# A minibinder on the surface of a Streptomyces GRAM domain-containing protein

The binder covers a part of the target where arginines project from β-strands, next to loops that each expose a tryptophan. The target is a GRAM domain-containing protein from Streptomyces, and the binder is a 72-residue helical miniprotein. All structures here are modeled, so every effect on binding is a prediction rather than a measurement.

Target sequence: MSDPEFTATGVRIDRWPRALTRAGKVLIRDGRLHLLTSSDREIDSAPLGAVSAARSWLPGRAATVARMNGTRYRLRIPAGRFLEAVRRARTAVD

Starting binder: NLEFHSREFREDYLELRDLVRAAARRRGMSNAGYFRRWVSRRRGFSAKQREIIRLLAADLEAEDRERARRNA

In silico complex, binder last:
């Protein structure tokens, strides 16, 4: 099995107005974005082609917004590293 | 006014408002005061973002005026 293109742990994941987890995981593997709980239960996933991700323009510590499957998630992770990983993974699939 | 905008616009407005209120509280500032400062330190807002900002600023200023009136 291939190593993931991106892994972040201890990530707060919100679906406003609720926090879904304070210690979740964000994973990019085999062209898919995965959002997981701390116990590795899947919150959501989608192919990167069906994901919209951007730096948050809003105040506060939520640095990234990801949209997939009709849901907007806020991810407390460094936006630069995450968005670069998304870009690279999309380019690799194309 | 908010009712004439898309769901996405309304959700962004409400989320921004909540974040501003939380940040202002942490800093001991009025909501409108914090928001004016936050906006002044930023560049490059989109047209949609500017409209959200305009609407929220007006609402926060009105709230602060009403609060000041009640506390006088």
């Amino acid at each position: 099995m291939s190593d993931p293109e991106f892994t972040a742990t201890g990530v707060r994941i919100d679906r406003w107005p609720r926090a879904l987890t304070r210690a979740g995981k964000v994973l990019i593997r085999d062209g898919r974005l995965h959002l997981l709980t701390s116990s590795d239960r899947e919150i959501d996933s989608a192919p990167l082609g069906a994901v919209s991700a951007a730096r948050s323009w809003l105040p506060g510590r939520a640095a990234t917004v990801a949209r997939m499957n009709g849901t907007r998630y806020r991810l407390r992770i460094p936006a630069g590293r995450f968005l670069e990983a998304v870009r690279r993974a999309r380019t690799a699939v194309d | 006014n908010l009712e004439f905008h898309s769901r996405e616009f309304r959700e962004d407005y409400l989320e921004l408002r909540d974040l501003v209120r939380a940040a202002a509280r942490r800093r001991g500032m009025s909501n409108a005061g914090y928001f004016r400062r936050w906006v002044s330190r930023r560049r490059g807002f989109s047209a949609k973002q500017r409209e959200i900002i305009r609407l929220l600023a007006a609402d926060l200023e009105a709230e602060d005026r009403e609060r000041a009136r009640r506390n006088a």

In the starting design, acidic side chains on the binder's first helix pair with target Arg67, Arg72 and Arg74, and the same helix lies against target Trp16. All three binder helices help surround the target loop formed by Trp57, Leu58 and Pro59. Each mutant is built on the best design so far and compared with it.

## Around the target's Trp57 loop

Mutating binder tryptophan 38 to methionine makes predicted affinity fall sharply. The tryptophan, in the second helix, rests against target Trp57, Leu58 and Pro59, whereas the mutant cannot be placed reliably on the target. Methionine is also hydrophobic, but its thin, flexible chain is probably a poor substitute for a broad ring spanning the loop.

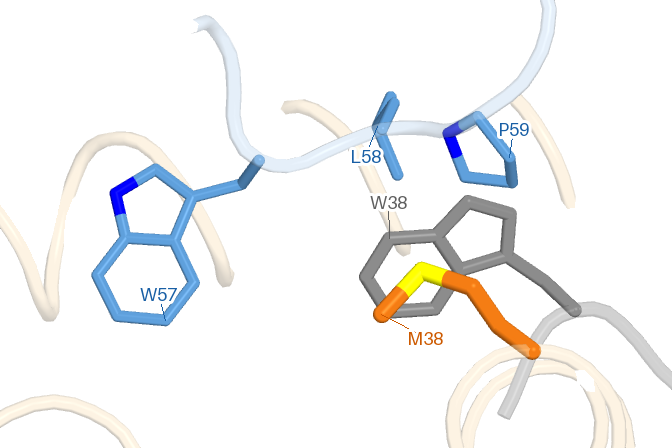
Binder tryptophan 38 to methionine beside target Trp57, Leu58 and Pro59, with the old side chain gray, the new one orange and target residues blue. Here and below, any dashes link polar atoms that lie close in one sampled model; the text counts only contacts that most of the models share.

Changing binder glutamine 49 to leucine is predicted to be highly damaging. The glutamine sits in the third helix against target Trp57, and with leucine the binding mode becomes uncertain. Although leucine might seem a natural neighbor for an aromatic ring, the site may depend on glutamine's reach or its polar tip.

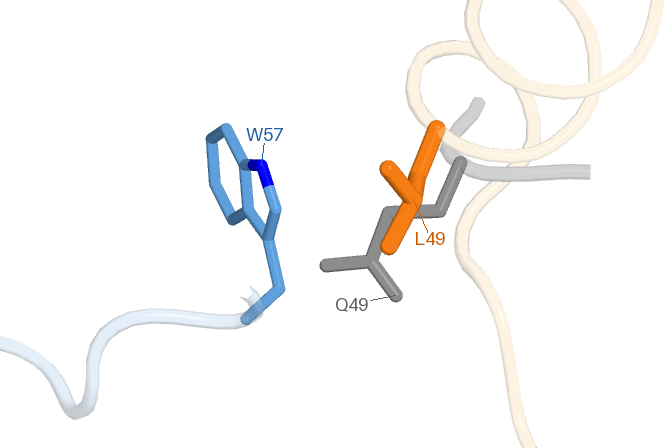
Binder glutamine 49 to leucine near target Trp57.

With binder leucine 19 mutated to asparagine, predicted affinity rises. This first-helix position keeps its contacts with target Leu58 and Pro59 and adds a hydrogen bond to target Arg74, while binder Tyr34 comes into contact with target Pro59. A polar amide plausibly suits this border between a nonpolar loop and a charged strand. The mutant becomes the best design so far.

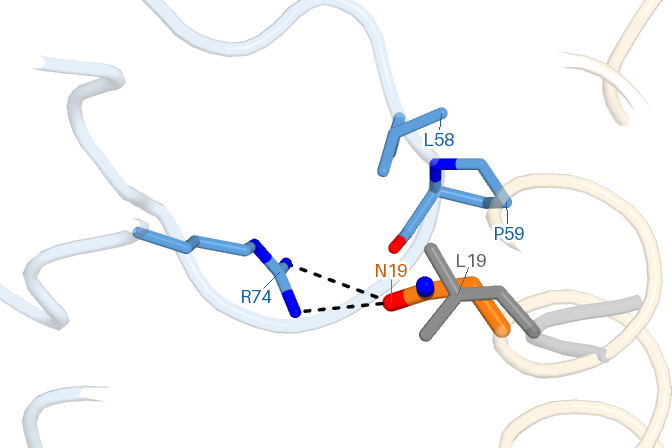
Binder leucine 19 to asparagine with target Leu58, Pro59 and Arg74.

Combining binder asparagine 19 to glutamine with glutamine 49 to threonine is predicted to destabilize the complex greatly. No dependable model of the complex emerges, so Asn19 and Gln49 stay. The longer amide may miss the hydrogen bond to target Arg74, or the short threonine may fail to cover target Trp57, but the effects cannot be separated.

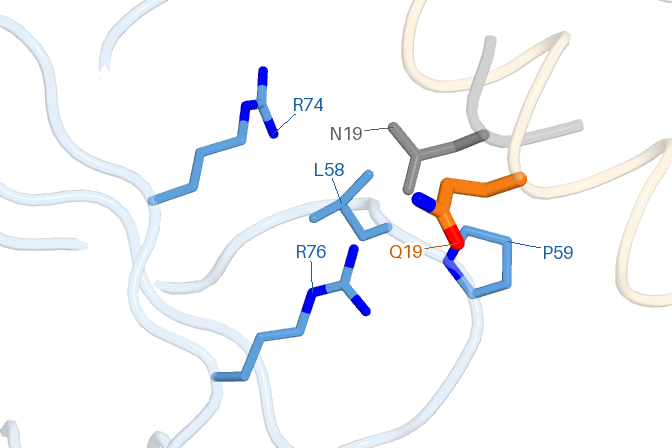
Binder asparagine 19 to glutamine with target Leu58, Pro59, Arg74 and Arg76.

## The middle of the first helix

The binder mutation glutamate 15 to methionine is predicted to impair binding severely. The glutamate touches target Trp16 and Leu58 and forms a salt bridge with target Arg72, while the mutant has no well-defined position on the target. Methionine could in principle make similar nonpolar contacts, so one possibility is that an uncharged side chain fits poorly in such polar surroundings.

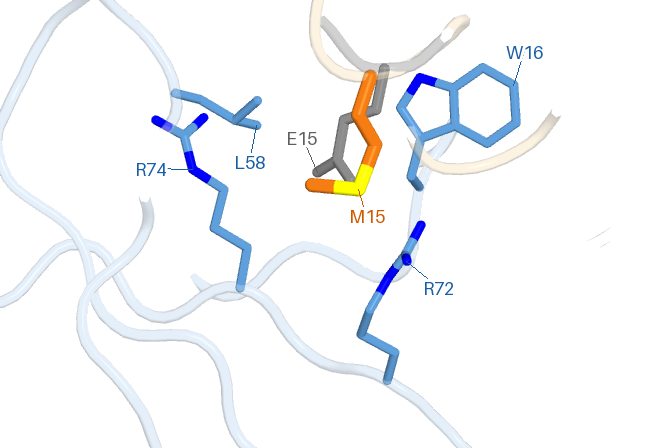
Binder glutamate 15 to methionine, overlaid on the earlier pose, with target Trp16, Leu58, Arg72 and Arg74.

A mutant with binder aspartate 12 changed to asparagine is predicted to bind far worse. The aspartate forms a salt bridge with target Arg72, and without it the modeled placement is unreliable. Because asparagine has nearly the same size and shape, the negative charge is probably what matters.

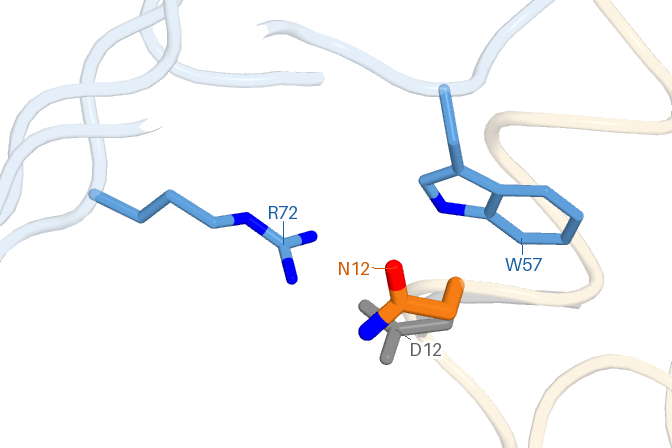
Binder aspartate 12 to asparagine, overlaid on the earlier pose, near target Trp57 and Arg72.

Replacing binder asparagine 19 with arginine is predicted to be tolerated, leaving affinity about the same. The arginine still touches target Leu58 and Pro59 and reaches target Asp14 to form a salt bridge. It also lies against target Arg74, putting like charges close together where asparagine made a hydrogen bond. The gain and the cost may cancel, and Asn19 is retained.

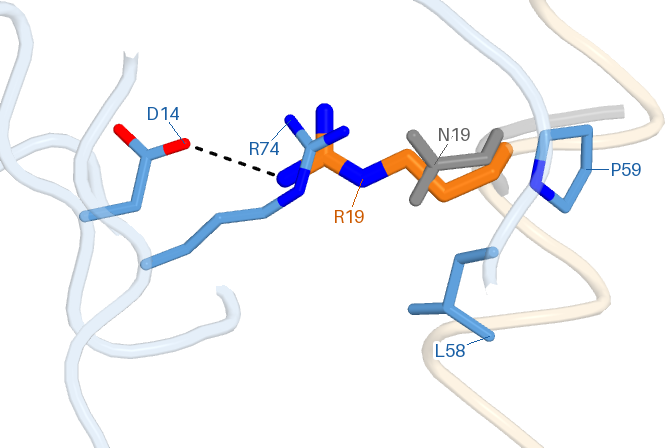
Binder asparagine 19 to arginine with target Asp14, Leu58, Pro59 and Arg74.

Together, binder glutamate 15 to lysine and tyrosine 34 to arginine are predicted to improve binding, and both are carried forward. Lys15 gives up glutamate's contact with target Trp16 and its salt bridge with Arg72, and lies along target Leu58 and Arg74 despite sharing the latter's charge. Arg34, in the second helix, loses tyrosine's contact with target Pro59 and makes no lasting replacement.

Those changes alone do not explain the gain, but contacts shift elsewhere. Binder Glu11 now forms a salt bridge with target Arg72, binder Glu8 leans on that same arginine, and binder Arg7 meets target Trp16. Meanwhile, binder Asp18 loses its hydrogen bond to target Trp16, and binder Asn19 leaves target Leu58. The first helix may be settling into a better fit, though neither mutation can be credited individually.

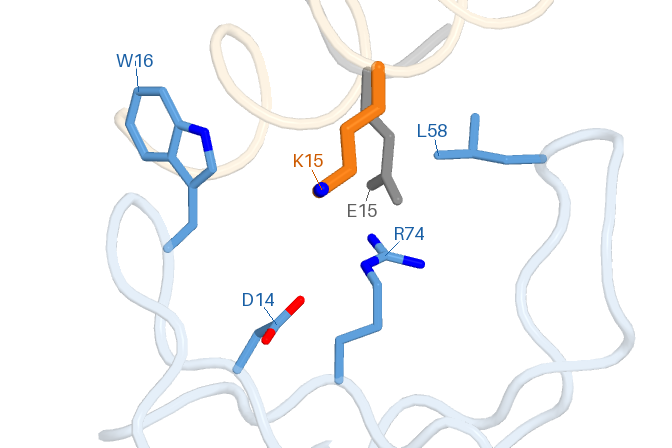
Binder glutamate 15 to lysine, with the old binder overlaid on the new pose, near target Asp14, Trp16, Leu58 and Arg74.

## The start of the first helix, and the third helix

Predicted affinity falls steeply when binder glutamate 8 to aspartate is paired with isoleucine 53 to leucine. Glu8 forms salt bridges with target Arg67 and Arg72, and Ile53, in the third helix, rests on target Trp57. Both mutations are conservative, one shortening an acid and the other moving a branch point, yet the mutant finds no convincing placement. This comparison alone cannot say which is responsible.

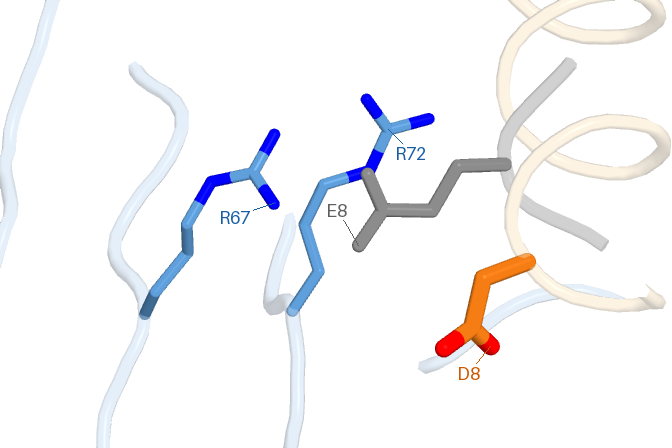
Binder glutamate 8 to aspartate, overlaid on the earlier pose, with target Arg67 and Arg72.

On its own, binder glutamate 8 to aspartate is predicted to stabilize the complex, giving a new best design so far. Aspartate keeps the salt bridges with target Arg67 and Arg72 and still lies against Arg72. The partners are unchanged and so do not explain the gain, although a shorter side chain may give up less freedom on binding. The result also points to leucine 53 as the problem in the preceding mutant, suggesting that target Trp57 favors isoleucine's particular shape.

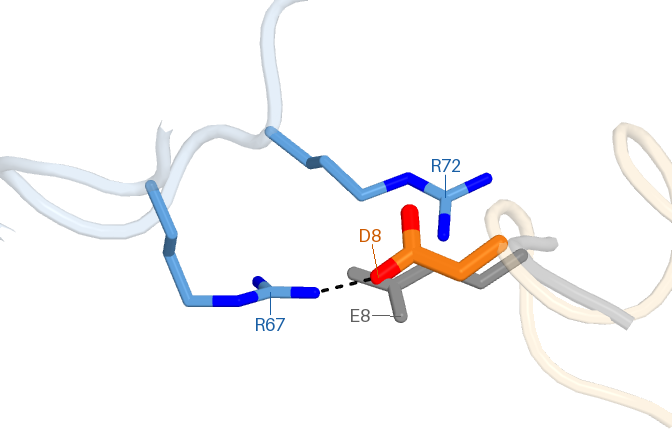
Binder glutamate 8 to aspartate with target Arg67 and Arg72.

Reversing a charge with binder arginine 7 to glutamate is predicted to be very damaging. Arg7 sits near target Arg15, so an acid might look like a better match. However, it also lies against target Trp16 and donates a hydrogen bond to that residue's backbone, which glutamate's carboxylate cannot do. The mutant's binding mode is unresolved, and the Trp16 contacts probably outweigh any repulsion.

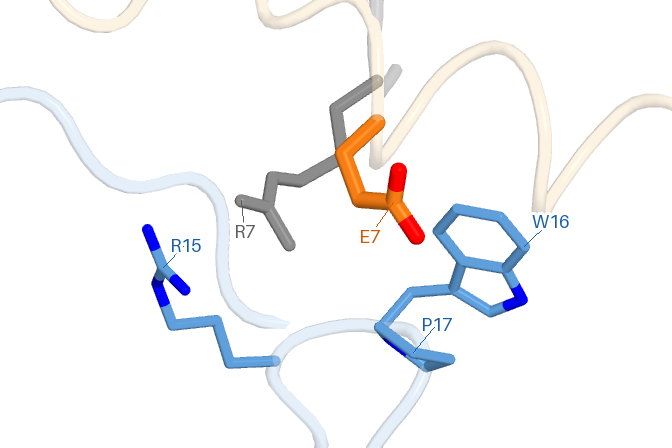
Binder arginine 7 to glutamate, overlaid on the earlier pose, with target Arg15, Trp16 and Pro17.

The mutant carrying binder aspartate 8 to threonine and glutamine 49 to valine is predicted to bind much worse. Threonine removes the charge that pairs with target Arg67 and Arg72, and valine puts a short, branched side chain where glutamine meets target Trp57. Either could account for the lack of a reliable complex.

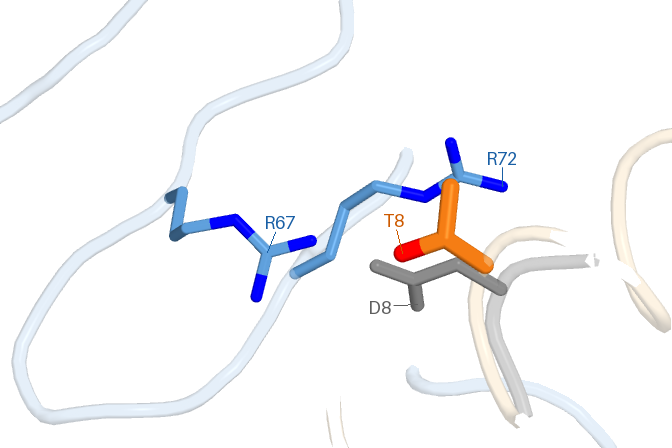
Binder aspartate 8 to threonine, overlaid on the earlier pose, with target Arg67 and Arg72.

## Facing the target's Arg72 and Arg74

Mutating binder lysine 15 to tyrosine is predicted to destabilize the complex strongly. Like lysine, tyrosine touches target Leu58 and Arg74. It also reaches target Trp16, Val65, Arg72 and Tyr73, and hydrogen-bonds to the Trp16 backbone. These contacts come with a different binding pose, however, so the bulky ring may be pushing the binder out of a more favorable arrangement.

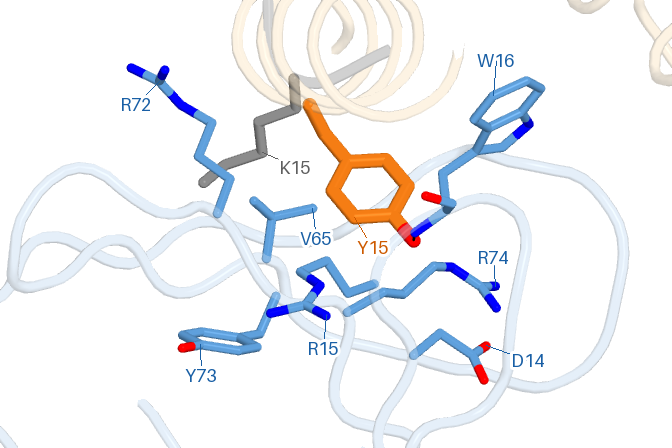
Binder lysine 15 to tyrosine, with the old binder overlaid on the new pose, near target Trp16, Val65, Arg72, Tyr73 and Arg74.

Binder aspartate 12 to arginine, together with lysine 15 to isoleucine, causes a large fall in predicted affinity. In the best design so far, Asp12 forms salt bridges with target Arg72 and Arg74, and both touches and hydrogen-bonds to target Trp57. Arginine would bring a positive charge into this basic patch, while isoleucine would put a branched, uncharged group beside target Leu58 and Arg74. The mutant's placement is uncertain, and either mutation could be the cause.

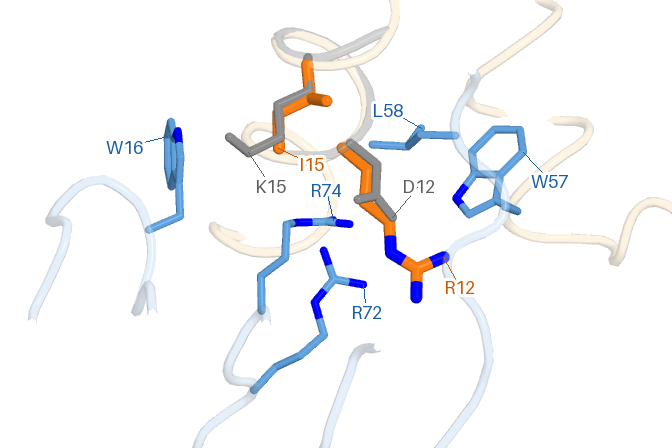
Binder aspartate 12 to arginine and lysine 15 to isoleucine, overlaid on the earlier pose, with target Trp16, Trp57, Leu58, Arg72 and Arg74.

Changing binder glutamate 11 to isoleucine and arginine 42 to leucine is predicted to impair binding greatly. Glu11 lies against target Trp16 and pairs with target Arg72 and Arg74, while Arg42, in a binder loop, hydrogen-bonds to the backbone of target Trp57. Hydrocarbon side chains can make none of these polar bonds, which may be why no clear binding mode remains.

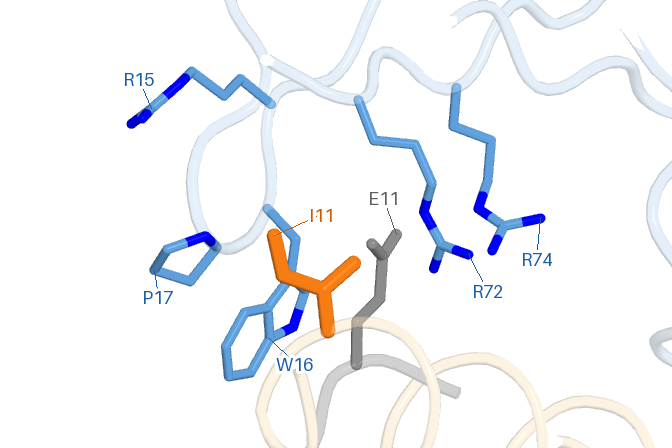
Binder glutamate 11 to isoleucine, overlaid on the earlier pose, with target Arg15, Trp16, Pro17, Arg72 and Arg74.

Pairing binder glutamate 11 to isoleucine with arginine 42 to methionine is also predicted to be highly damaging. Methionine is closer to arginine in shape, but it cannot donate the hydrogen bond to target Trp57, and the acid facing target Arg72 and Arg74 is still missing. The complex again cannot be modeled reliably. Since both mutants change both positions, the share of each is unknown.

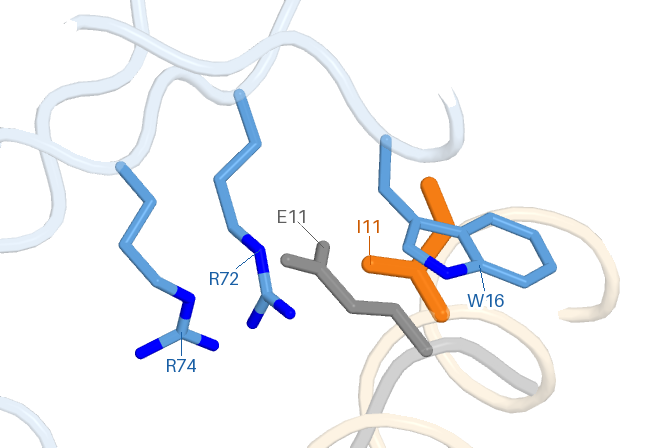
Binder glutamate 11 to isoleucine, overlaid on the earlier pose, with target Trp16, Arg72 and Arg74.

## The interface as a whole

The best design overall carries glutamate 8 to aspartate, glutamate 15 to lysine, leucine 19 to asparagine and tyrosine 34 to arginine. It is predicted to bind far better than the starting design, and its interface is modeled with confidence.

Final binder: NLEFHSRDFREDYLKLRDNVRAAARRRGMSNAGRFRRWVSRRRGFSAKQREIIRLLAADLEAEDRERARRNA

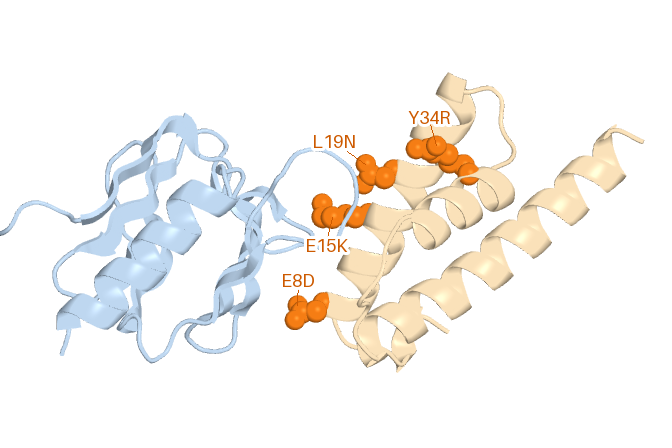
The whole final complex, with the target pale blue, the binder pale orange and side chains that differ from the start as orange spheres.

The predictions favor a row of acids on the first helix, with binder Asp8, Glu11 and Asp12 facing target Arg67, Arg72 and Arg74. The evidence for needing the charge is most direct at position 12. Target Trp16 is covered by binder Arg7, Arg10, Glu11 and Leu14, and position 7 favors arginine, which can also bond to the target backbone.

Around the target's Trp57 loop, the predictions favor a closely fitted pocket of binder Leu16, Trp38, Phe45, Gln49, Ile52 and Ile53, with Arg42 bonding to the loop's backbone. This means a broad aromatic ring at 38, glutamine at 49 and probably isoleucine at 53. At the pocket's edge, binder position 19 favors a polar side chain such as asparagine or arginine, although in the final model Asn19 touches only target Pro59. Position 15 favors a flexible, charged side chain, with lysine supported only in combination with binder Arg34.

The changes to avoid, by these predictions, are neutralizing the row of acids, reversing the charge at binder position 7, putting hydrophobic or aromatic side chains at 15, and reshaping the pocket around target Trp57, even with seemingly conservative mutations.